Q: The target is a polyketide cyclase from a Verrucomicrobiaceae bacterium, and the binder is a nanobody. Each chain is numbered sequentially from its first residue.

Target sequence (possibly one domain of the protein): MPQQDRPDAVIHNSRILSASPDKVFAAFENPDKLATWWGPAGFTNTFGNFEFVPGGNWIFTMHGPNGTDHHNESVFLEIVKDRRIVLEHTVQPWFRLTVALTPDGRGTLLTWNQEFESPEFAAQIREFCGKANEQVLDRLQSLLAGD

Starting nanobody: EVQLLESGGGLVQAGDSLRLSCAASGRTISSYDVGWFRQAPGKEREFVAAILDFGDFTYYADSVKGRFTISRDNAKNTVYLQMNSLKPEDTAIYYCAARKGPFLNPNFSESRFGYWGQGTQVTVSS

A model of the two together, with the target as the first chain:
């Protein structure tokens, strides 16, 4: 499994959100909230294990809009309240996701850096993955707007 | 084990449309990535379009973007290739192919697909 921190293996997204960093962070920390926005449009989630601490496991099934299920296993590597979450997806495809929350006036700049196992893999999926991540962020933004 | 049967090929004129069907049996097609490939006379088989089991996300070869649309009808266990604005260069045998493997597999080389239909001929006259 590749462990390289390579910029060319990273797919980047960002979003300016009107919610404050503590509210954005709570959308990750609360499993009932996280299950509602995690995944591209039309996906739902069933969580098996959700230990939101450094070294904690996140085991869940994503339910696709076409009726297929996708098993996911991740581990949280770093959690800094209201600021930063790092997780590692431990089944294929491997990736490490770094989410950073920076105050932006009364809102938040969210950055999303998703490192894959190799630059070649990242290049092959960049367009698809970037679009899917924008859908995930749209769902997060909608959740926060209804708060 | 999934079995695939293409249909809908034929002889058409440039500018016409055709819809190819890939009917699946034995297994539910929604749990597979499905691709269309084509082989023109004297040429290597080439990728045309794919639809992923993950979220029905689609990919297209540059030569067909904007003209062809791949779609899936799970109730009929069938994948379609809608081919619009056909050109003589689109003349080929069209093959439906399926694979099952790790999700988010962006490599659409034919070697990554384990299940193949027998092909359907599309001929576009000028």
């Amino acid at each position: 499994m590749p462990q390289q921190d390579r910029p060319d293996a990273v797919i980047h997204n960002s979003r300016i959100l009107s919610a404050s960093p503590d509210k954005v962070f709570a959308a990750f920390e609360n499993p009932d909230k996280l299950a509602t926005w995690w995944g591209p449009a039309g996906f739902t989630n069933t969580f098996g294990n959700f230990e939101f601490v450094p070294g904690g496991n996140w085991i869940f099934t994503m339910h696709g809009p076409n009726g297929t299920d996708h098993h996911n296993e991740s581990v949280f590597l770093e959690i800094v309240k209201d600021r930063r979450i790092v997780l590692e997806h431990t089944v294929q495809p491997w990736f490490r996701l770094t989410v950073a929350l920076t105050p932006d006036g009364r809102g938040t700049l969210l950055t999303w850096n998703q490192e894959f196992e190799s630059p070649e893999f990242a290049a092959q999926i960049r367009e698809f993955c970037g679009k899917a991540n924008e859908q995930v962020l749209d769902r997060l933004q909608s959740l926060l707007a209804g708060d | 084990e999934v079995q695939l049967l293409e249909s809908g090929g034929g002889l058409v004129q440039a500018g016409d449309s055709l819809r190819l069907s890939c009917a699946a049996s034995g297994r539910t097609i929604s749990s597979y990535d499905v691709g269309w490939f084509r082989q023109a006379p004297g040429k290597e088989r080439e990728f045309v379009a794919a639809i992923l089991d993950f979220g029905d996300f689609t990919y297209y070869a540059d030569s067909v973007k904007g003209r062809f649309t791949i779609s899936r009808d799970n109730a009929k266990n069938t994948v379609y290739l809608q081919m619009n604005s056909l050109k003589p260069e689109d003349t080929a045998i069209y093959y439906c192919a399926a694979r099952k493997g790790p999700f988010l597999n962006p490599n659409f080389s034919e070697s990554r697909f384990g299940y193949w239909g027998q092909g359907t001929q599309v001929t576009v006259s000028s």

The structures and outcomes discussed here are all computed, not measured, so real binding could turn out differently.

The first step makes three substitutions in the nanobody: Y59→L in CDR2, and F103→I and L104→I in CDR3. What happens?

A: The triple variant is more likely to bind than the start, by the model, so all three changes carry forward. L59 still rests on the target's F128, as Y59 did. I104 keeps F128 but gives up P93, and I103 lightly touches H70, H71, Q92 and P93, where F103 had sat against P93 alone. One inference is that smaller greasy side chains suit this surface, but the three changes can't be credited separately.

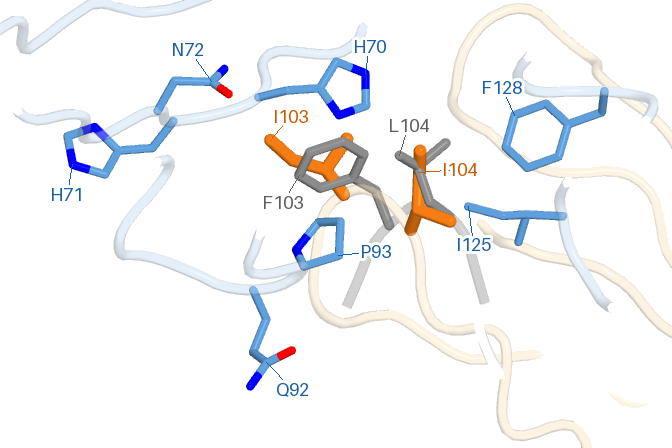
F103→I and L104→I near target residues Q92, P93, I125 and F128, with the old side chains gray, the new ones orange and the target's residues blue. Dashes in these pictures mark polar contacts in a single prediction; the description keeps to bonds found in a majority of the models.

Q: The next step trims the new CDR3 residue: I103→V. How does it compare?

A: It is about as likely to bind as the running best, by the model, and I103 stays. V103 grazes only Q92, losing the light touches on H70, H71 and P93. Those contacts were weak to begin with, which may be why losing them costs so little.

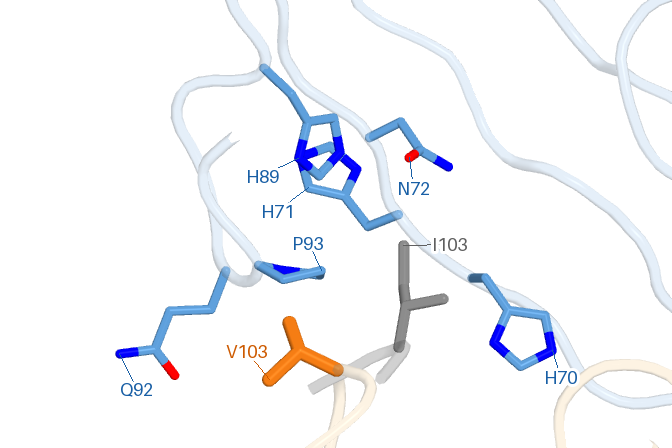
I103→V near target residues H70, H71, Q92 and P93.

Q: Now a CDR2 position, T58, which lies lightly against the target's F128. The substitution is T58→N.

A: By the model, this variant is far less likely to bind, so T58 is kept. The prediction no longer settles on a placement for the nanobody, which leaves no new contacts to read. T58's slight touch on F128 doesn't explain so large a drop.

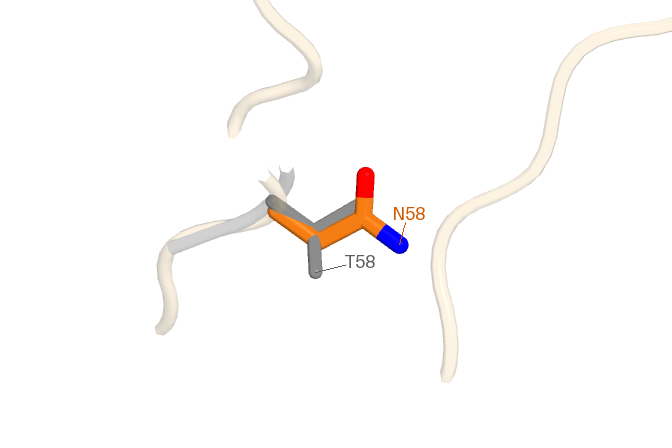
T58→N, with the variant laid onto the earlier design's pose and no target residue close enough to be drawn.

Q: F54, also in CDR2, sits among the target's P40, F43, M62 and H70. What does F54→Y do?

A: It makes binding far less likely, by the model, and F54 remains. No dependable placement is predicted for the variant. Tyrosine is phenylalanine plus a hydroxyl, so the likely problem is a polar group brought into a mostly greasy site.

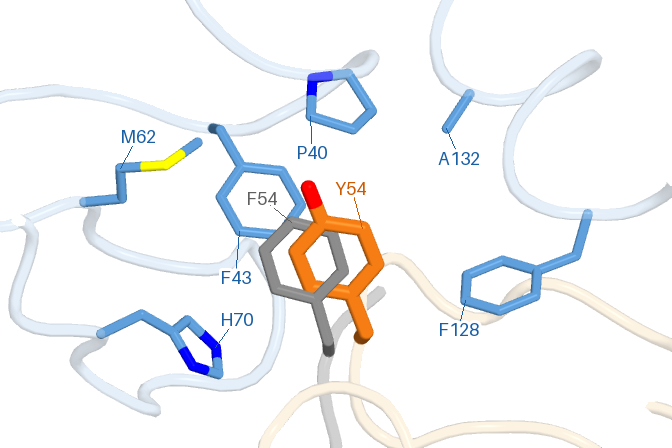
F54→Y near target residues P40, F43, M62 and H70.

Q: Three CDR2 substitutions come together next: D56→I, F57→T and L59→V. D56 brushes N66, F57 lies against P40, F128, A132 and Q135, and L59 covers F128.

A: Far less likely to bind, by the model; none of the three is kept. The nanobody's position becomes uncertain. Swapping F57 for small, polar threonine would probably remove much of the greasy contact, but the step can't show which change does the harm.

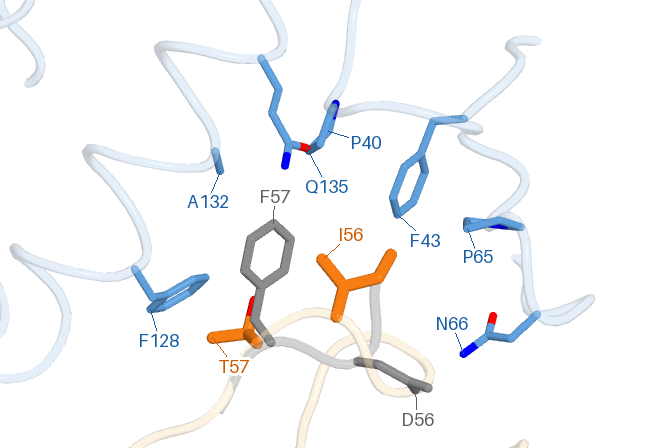
F57→T and D56→I near target residues P40, N66, F128 and A132, with the variant laid onto the earlier design's pose.

Q: D53 in CDR2 hydrogen-bonds through its backbone to the target's N66. What if the side chain changes, D53→Y?

A: The variant is far less likely to bind, by the model, and D53 is retained. Its placement can't be predicted with confidence. Since the listed bond comes from the backbone, losing the acid doesn't by itself explain the result; the much larger tyrosine may simply not fit there.

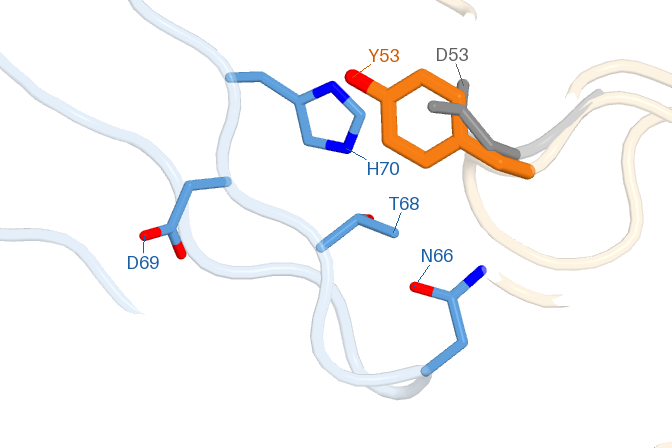
D53→Y near target residues N66, T68 and H70, with the variant laid onto the earlier design's pose.

Q: Back to CDR3, this time with a large aromatic residue: I103→Y.

A: By the model it is about as likely to bind as the running best, so I103 stays. Y103 does rest more firmly on H70 and P93, and D53's backbone gains a hydrogen bond to T68. Even so, the added contacts bring no predicted gain, and they don't show why.

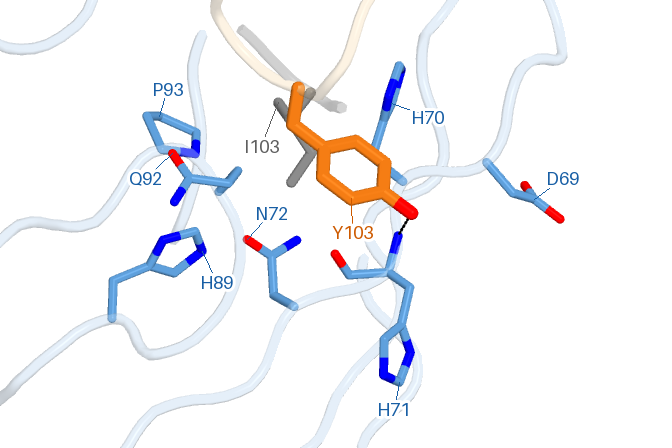
I103→Y near target residues H70, H71, Q92 and P93.

Q: The next step combines G55→T and T58→V in CDR2 with N107→L in CDR3. All three residues touch the target only lightly: G55 at F43, T58 at F128 and N107 at Q124.

A: This combination is far less likely to bind, by the model, and is dropped whole. It has no reliable predicted placement. Threonine at 55 adds a side chain where glycine has none, which may crowd the loop, but blame can't be assigned among the three.

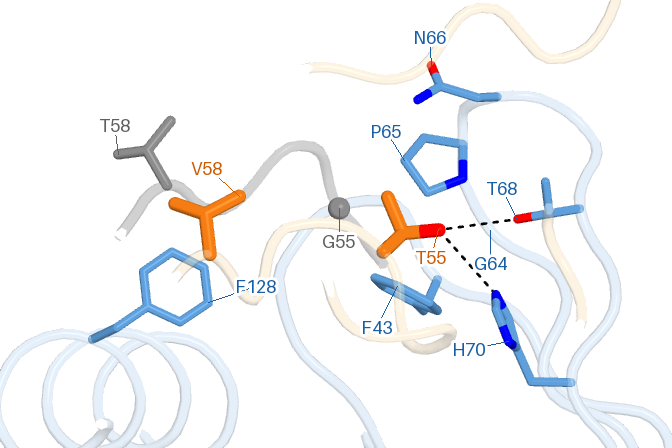
G55→T and T58→V near target residues F43, N66, H70 and F128.

Q: S30, in CDR1, brushes the target's N66 and T68. How does S30→R fare?

A: It is about as likely to bind, by the model, so S30 is kept. The arginine side chain does form a hydrogen bond to the backbone of N66. That bond may be offset by the cost of holding a long, charged side chain in place.

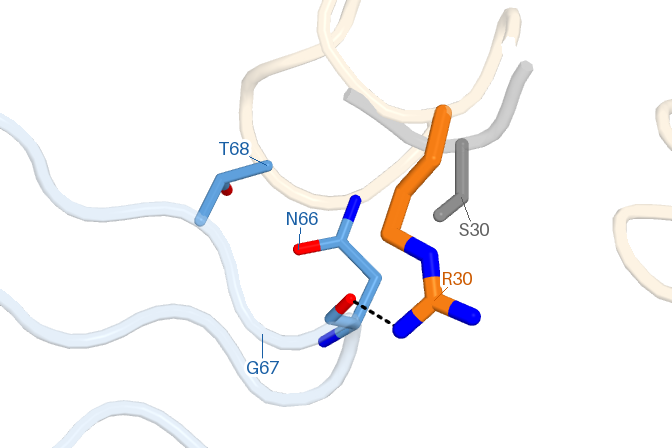
S30→R near target residues N66, G67 and T68.

Q: Another triple: F57→M and L59→I in CDR2, with P102→V in CDR3. F57 and L59 both sit against F128, while P102 has no steady contact with the target.

A: The model makes it far less likely to bind, and all three original residues stay. No trustworthy placement emerges. All the new side chains are greasy, so lost greasiness is a poor explanation; shape may matter more, though the step doesn't separate the changes.

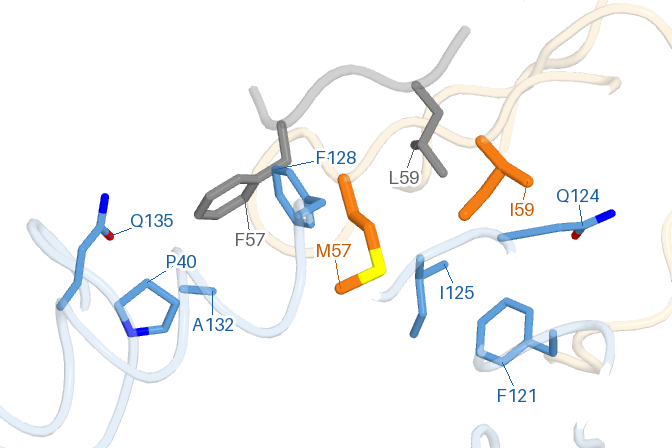
F57→M and L59→I near target residues P40, I125, F128 and A132.

Q: F54 again, now with the largest aromatic side chain: F54→W.

A: Binding becomes far less likely, by the model, and F54 holds its place. The prediction gives no firm position for the variant. Tryptophan is bulkier than phenylalanine, so the space between P40, F43, M62 and H70 may be too tight for it.

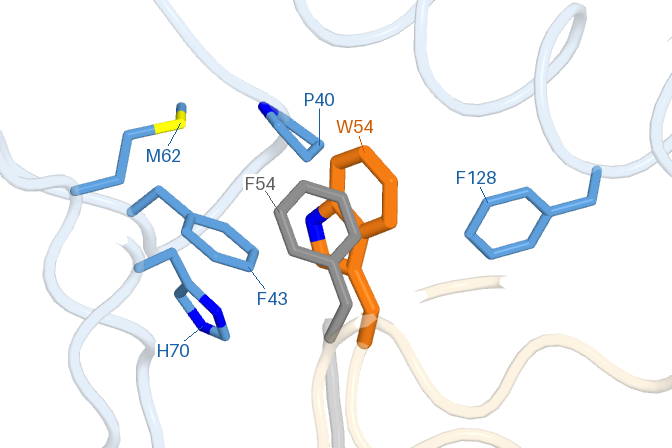
F54→W near target residues P40, F43, M62 and H70.

Q: What about going smaller, with F54→V, T58→S and I104→V together? I104 rests on F128.

A: That set is also far less likely to bind, by the model, and nothing from it is carried forward. The nanobody again lacks a confident placement. Each new side chain is smaller than the old one, so the interface may be left underfilled, but the individual effects remain unknown.

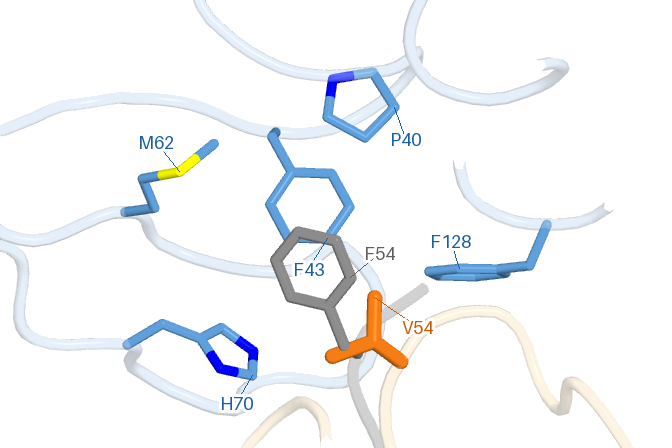
F54→V near target residues P40, F43, M62, H70 and F128.

Q: Position 103 returns with a long, flexible side chain: I103→M.

A: This one is more likely to bind than the running best, by the model, and M103 is carried forward. It lies against H70 and P93, and D53's backbone again gains its bond to T68. Y103 made the same listed contacts without a gain, so contacts alone don't account for the result. Methionine's flexible, nonpolar chain may suit the spot better.

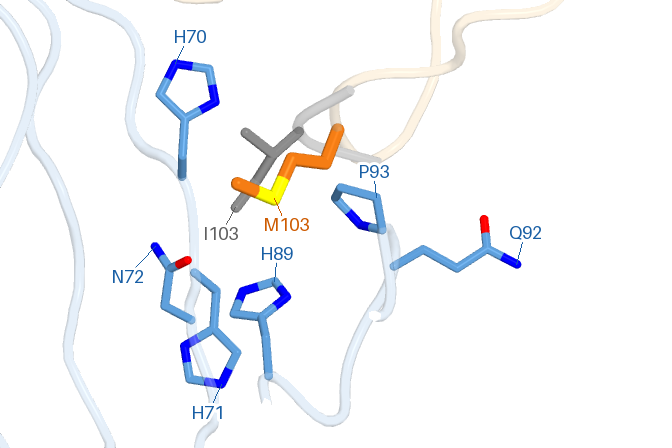
I103→M near target residues H70, H71, Q92 and P93.

Q: Two residues further along CDR3, N105 has no steady contact with the target. The substitution is N105→S.

A: It is more likely to bind, by the model, and S105 joins the running best. S105 makes no steady contact either. Its neighbors shift instead: P102 now meets Q92, N107's backbone bonds to Q124, and P106 leaves I125. The smaller residue may let the loop settle differently, but that is indirect evidence.

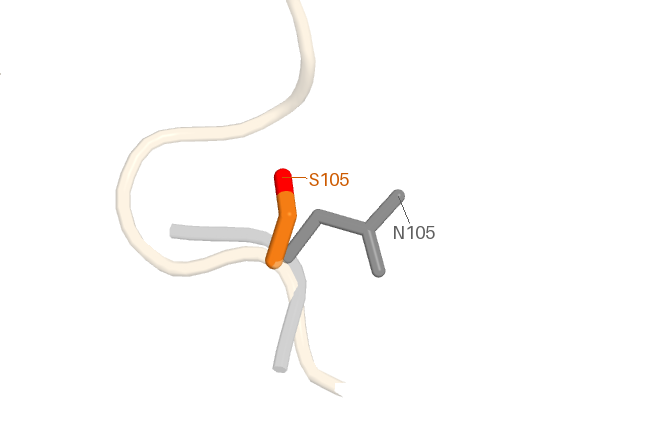
N105→S, with no target residue close enough to be drawn.

Q: The next three substitutions are all in CDR2: L52→H, G55→D and L59→F. L52 and L59 rest on F128, and G55 grazes F43, P65 and N66.

A: By the model, the result is far less likely to bind, so all three are rejected. No confident placement is found. Histidine is more polar than leucine, and so perhaps a poorer partner for F128, but the other two changes could matter as much.

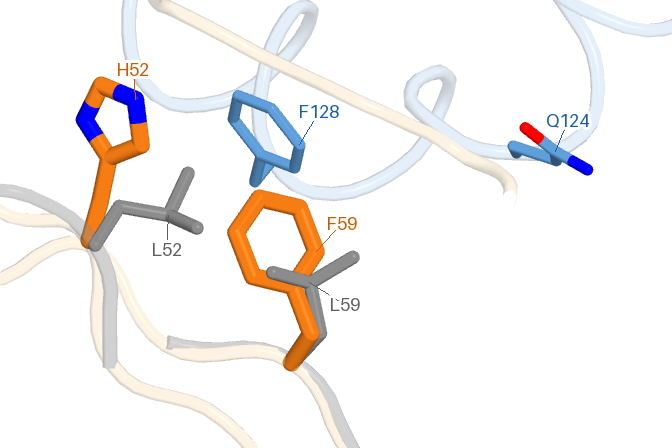
L59→F and L52→H near target residues Q124 and F128, with the variant laid onto the earlier design's pose.

Q: Now S31→T in CDR1 is joined by I104→L and P106→L in CDR3. S31 brushes T68, I104 sits against P93 and F128, and P106 meets F121.

A: The trio is more likely to bind than the running best, by the model, and all of it is kept. L104 reaches P93, F121 and I125, with a backbone hydrogen bond to Q92; L106 covers F121 and Q124; T31 rests on G67. S30 now bonds to N66's backbone, while L52 loses F128 and F54 loses P40. The two leucines probably cover the greasy helix surface better, though the gain belongs to the group.

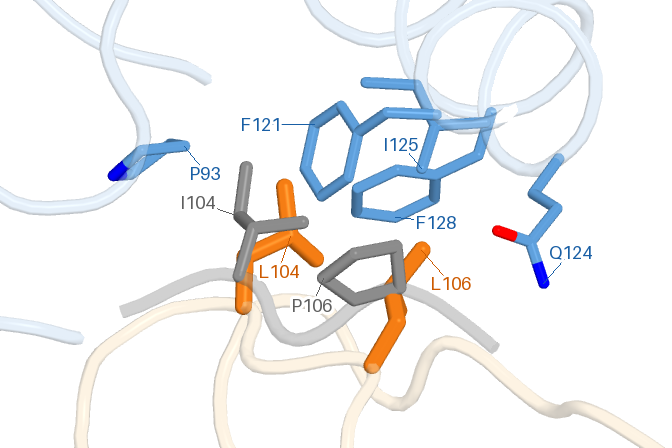
I104→L and P106→L near target residues P93, F121, Q124, I125 and F128.

Q: The next step is I29→V in CDR1 with D53→S and G55→D in CDR2. D53 now bonds to N66 and T68, G55 brushes F128, and I29 has no steady contact.

A: Far less likely to bind, by the model, and none of it is adopted. The nanobody is placed differently on the target. S53 has no steady contact, while D55 forms a salt bridge with K131. That one charge pairing apparently doesn't make up for the lost D53 contacts, though the three changes aren't separated.

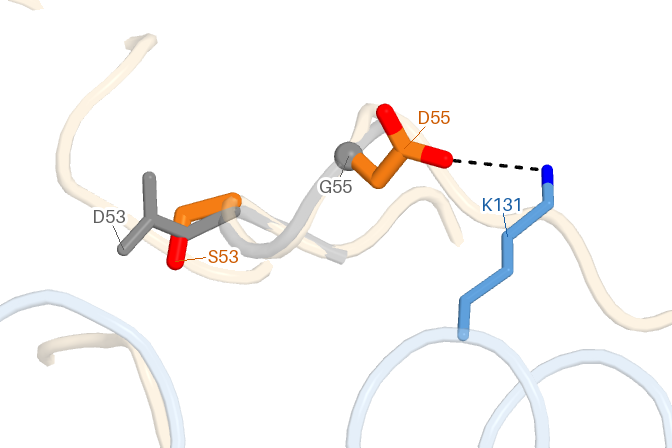
D53→S and G55→D near target residue K131, with the old binder laid onto the new pose.

Q: Which design is best overall?

A: The one holding Y59→L, F103→M, L104→L (back to the original leucine), N105→S, S31→T and P106→L. By the model it is far more likely to bind than the start, and its interface is predicted with confidence.

Best design: EVQLLESGGGLVQAGDSLRLSCAASGRTISTYDVGWFRQAPGKEREFVAAILDFGDFTLYADSVKGRFTISRDNAKNTVYLQMNSLKPEDTAIYYCAARKGPMLSLNFSESRFGYWGQGTQVTVSS

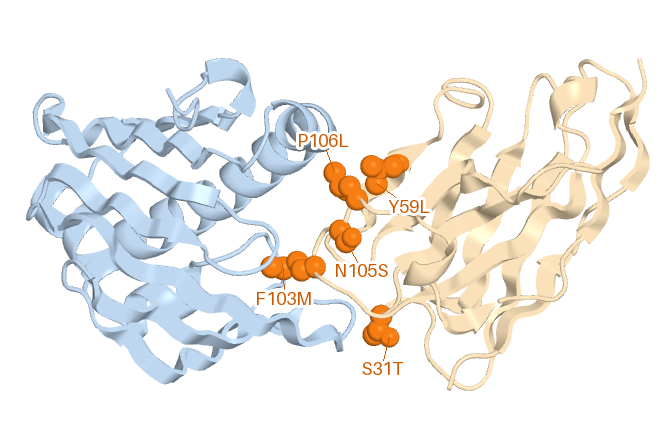
The whole final complex, with the target pale blue, the binder pale orange and the side chains that differ from the start shown as orange spheres.

Q: So what does this target want from a binder?

A: The predictions favor greasy CDR2 and CDR3 side chains against the target's F43, H70, P93, F121, I125 and F128, with polar contacts at N66 and T68.

Position 54 is the clearest case: phenylalanine is favored, and tyrosine and tryptophan each fail alone. F57 also looks worth keeping, though its replacements were tried only in groups. In CDR3, methionine is the best residue tried at 103, where valine and tyrosine merely match isoleucine. Leucines at 104 and 106 are favored as part of a group.

At 53, aspartate is favored: tyrosine fails alone, and serine fails in company. S30 and T31 add contacts at N66 and G67, and arginine at 30 brings no gain. T58 should stay, since asparagine alone is heavily penalized, for reasons the contacts don't reveal.

The predictions also advise caution at 55, where threonine and aspartate appear only in failed groups, and at 59, where leucine came in with a successful group but valine, isoleucine and phenylalanine came in with failed ones. New contacts are not enough by themselves: Y103, R30 and D55 all gained some without a predicted improvement.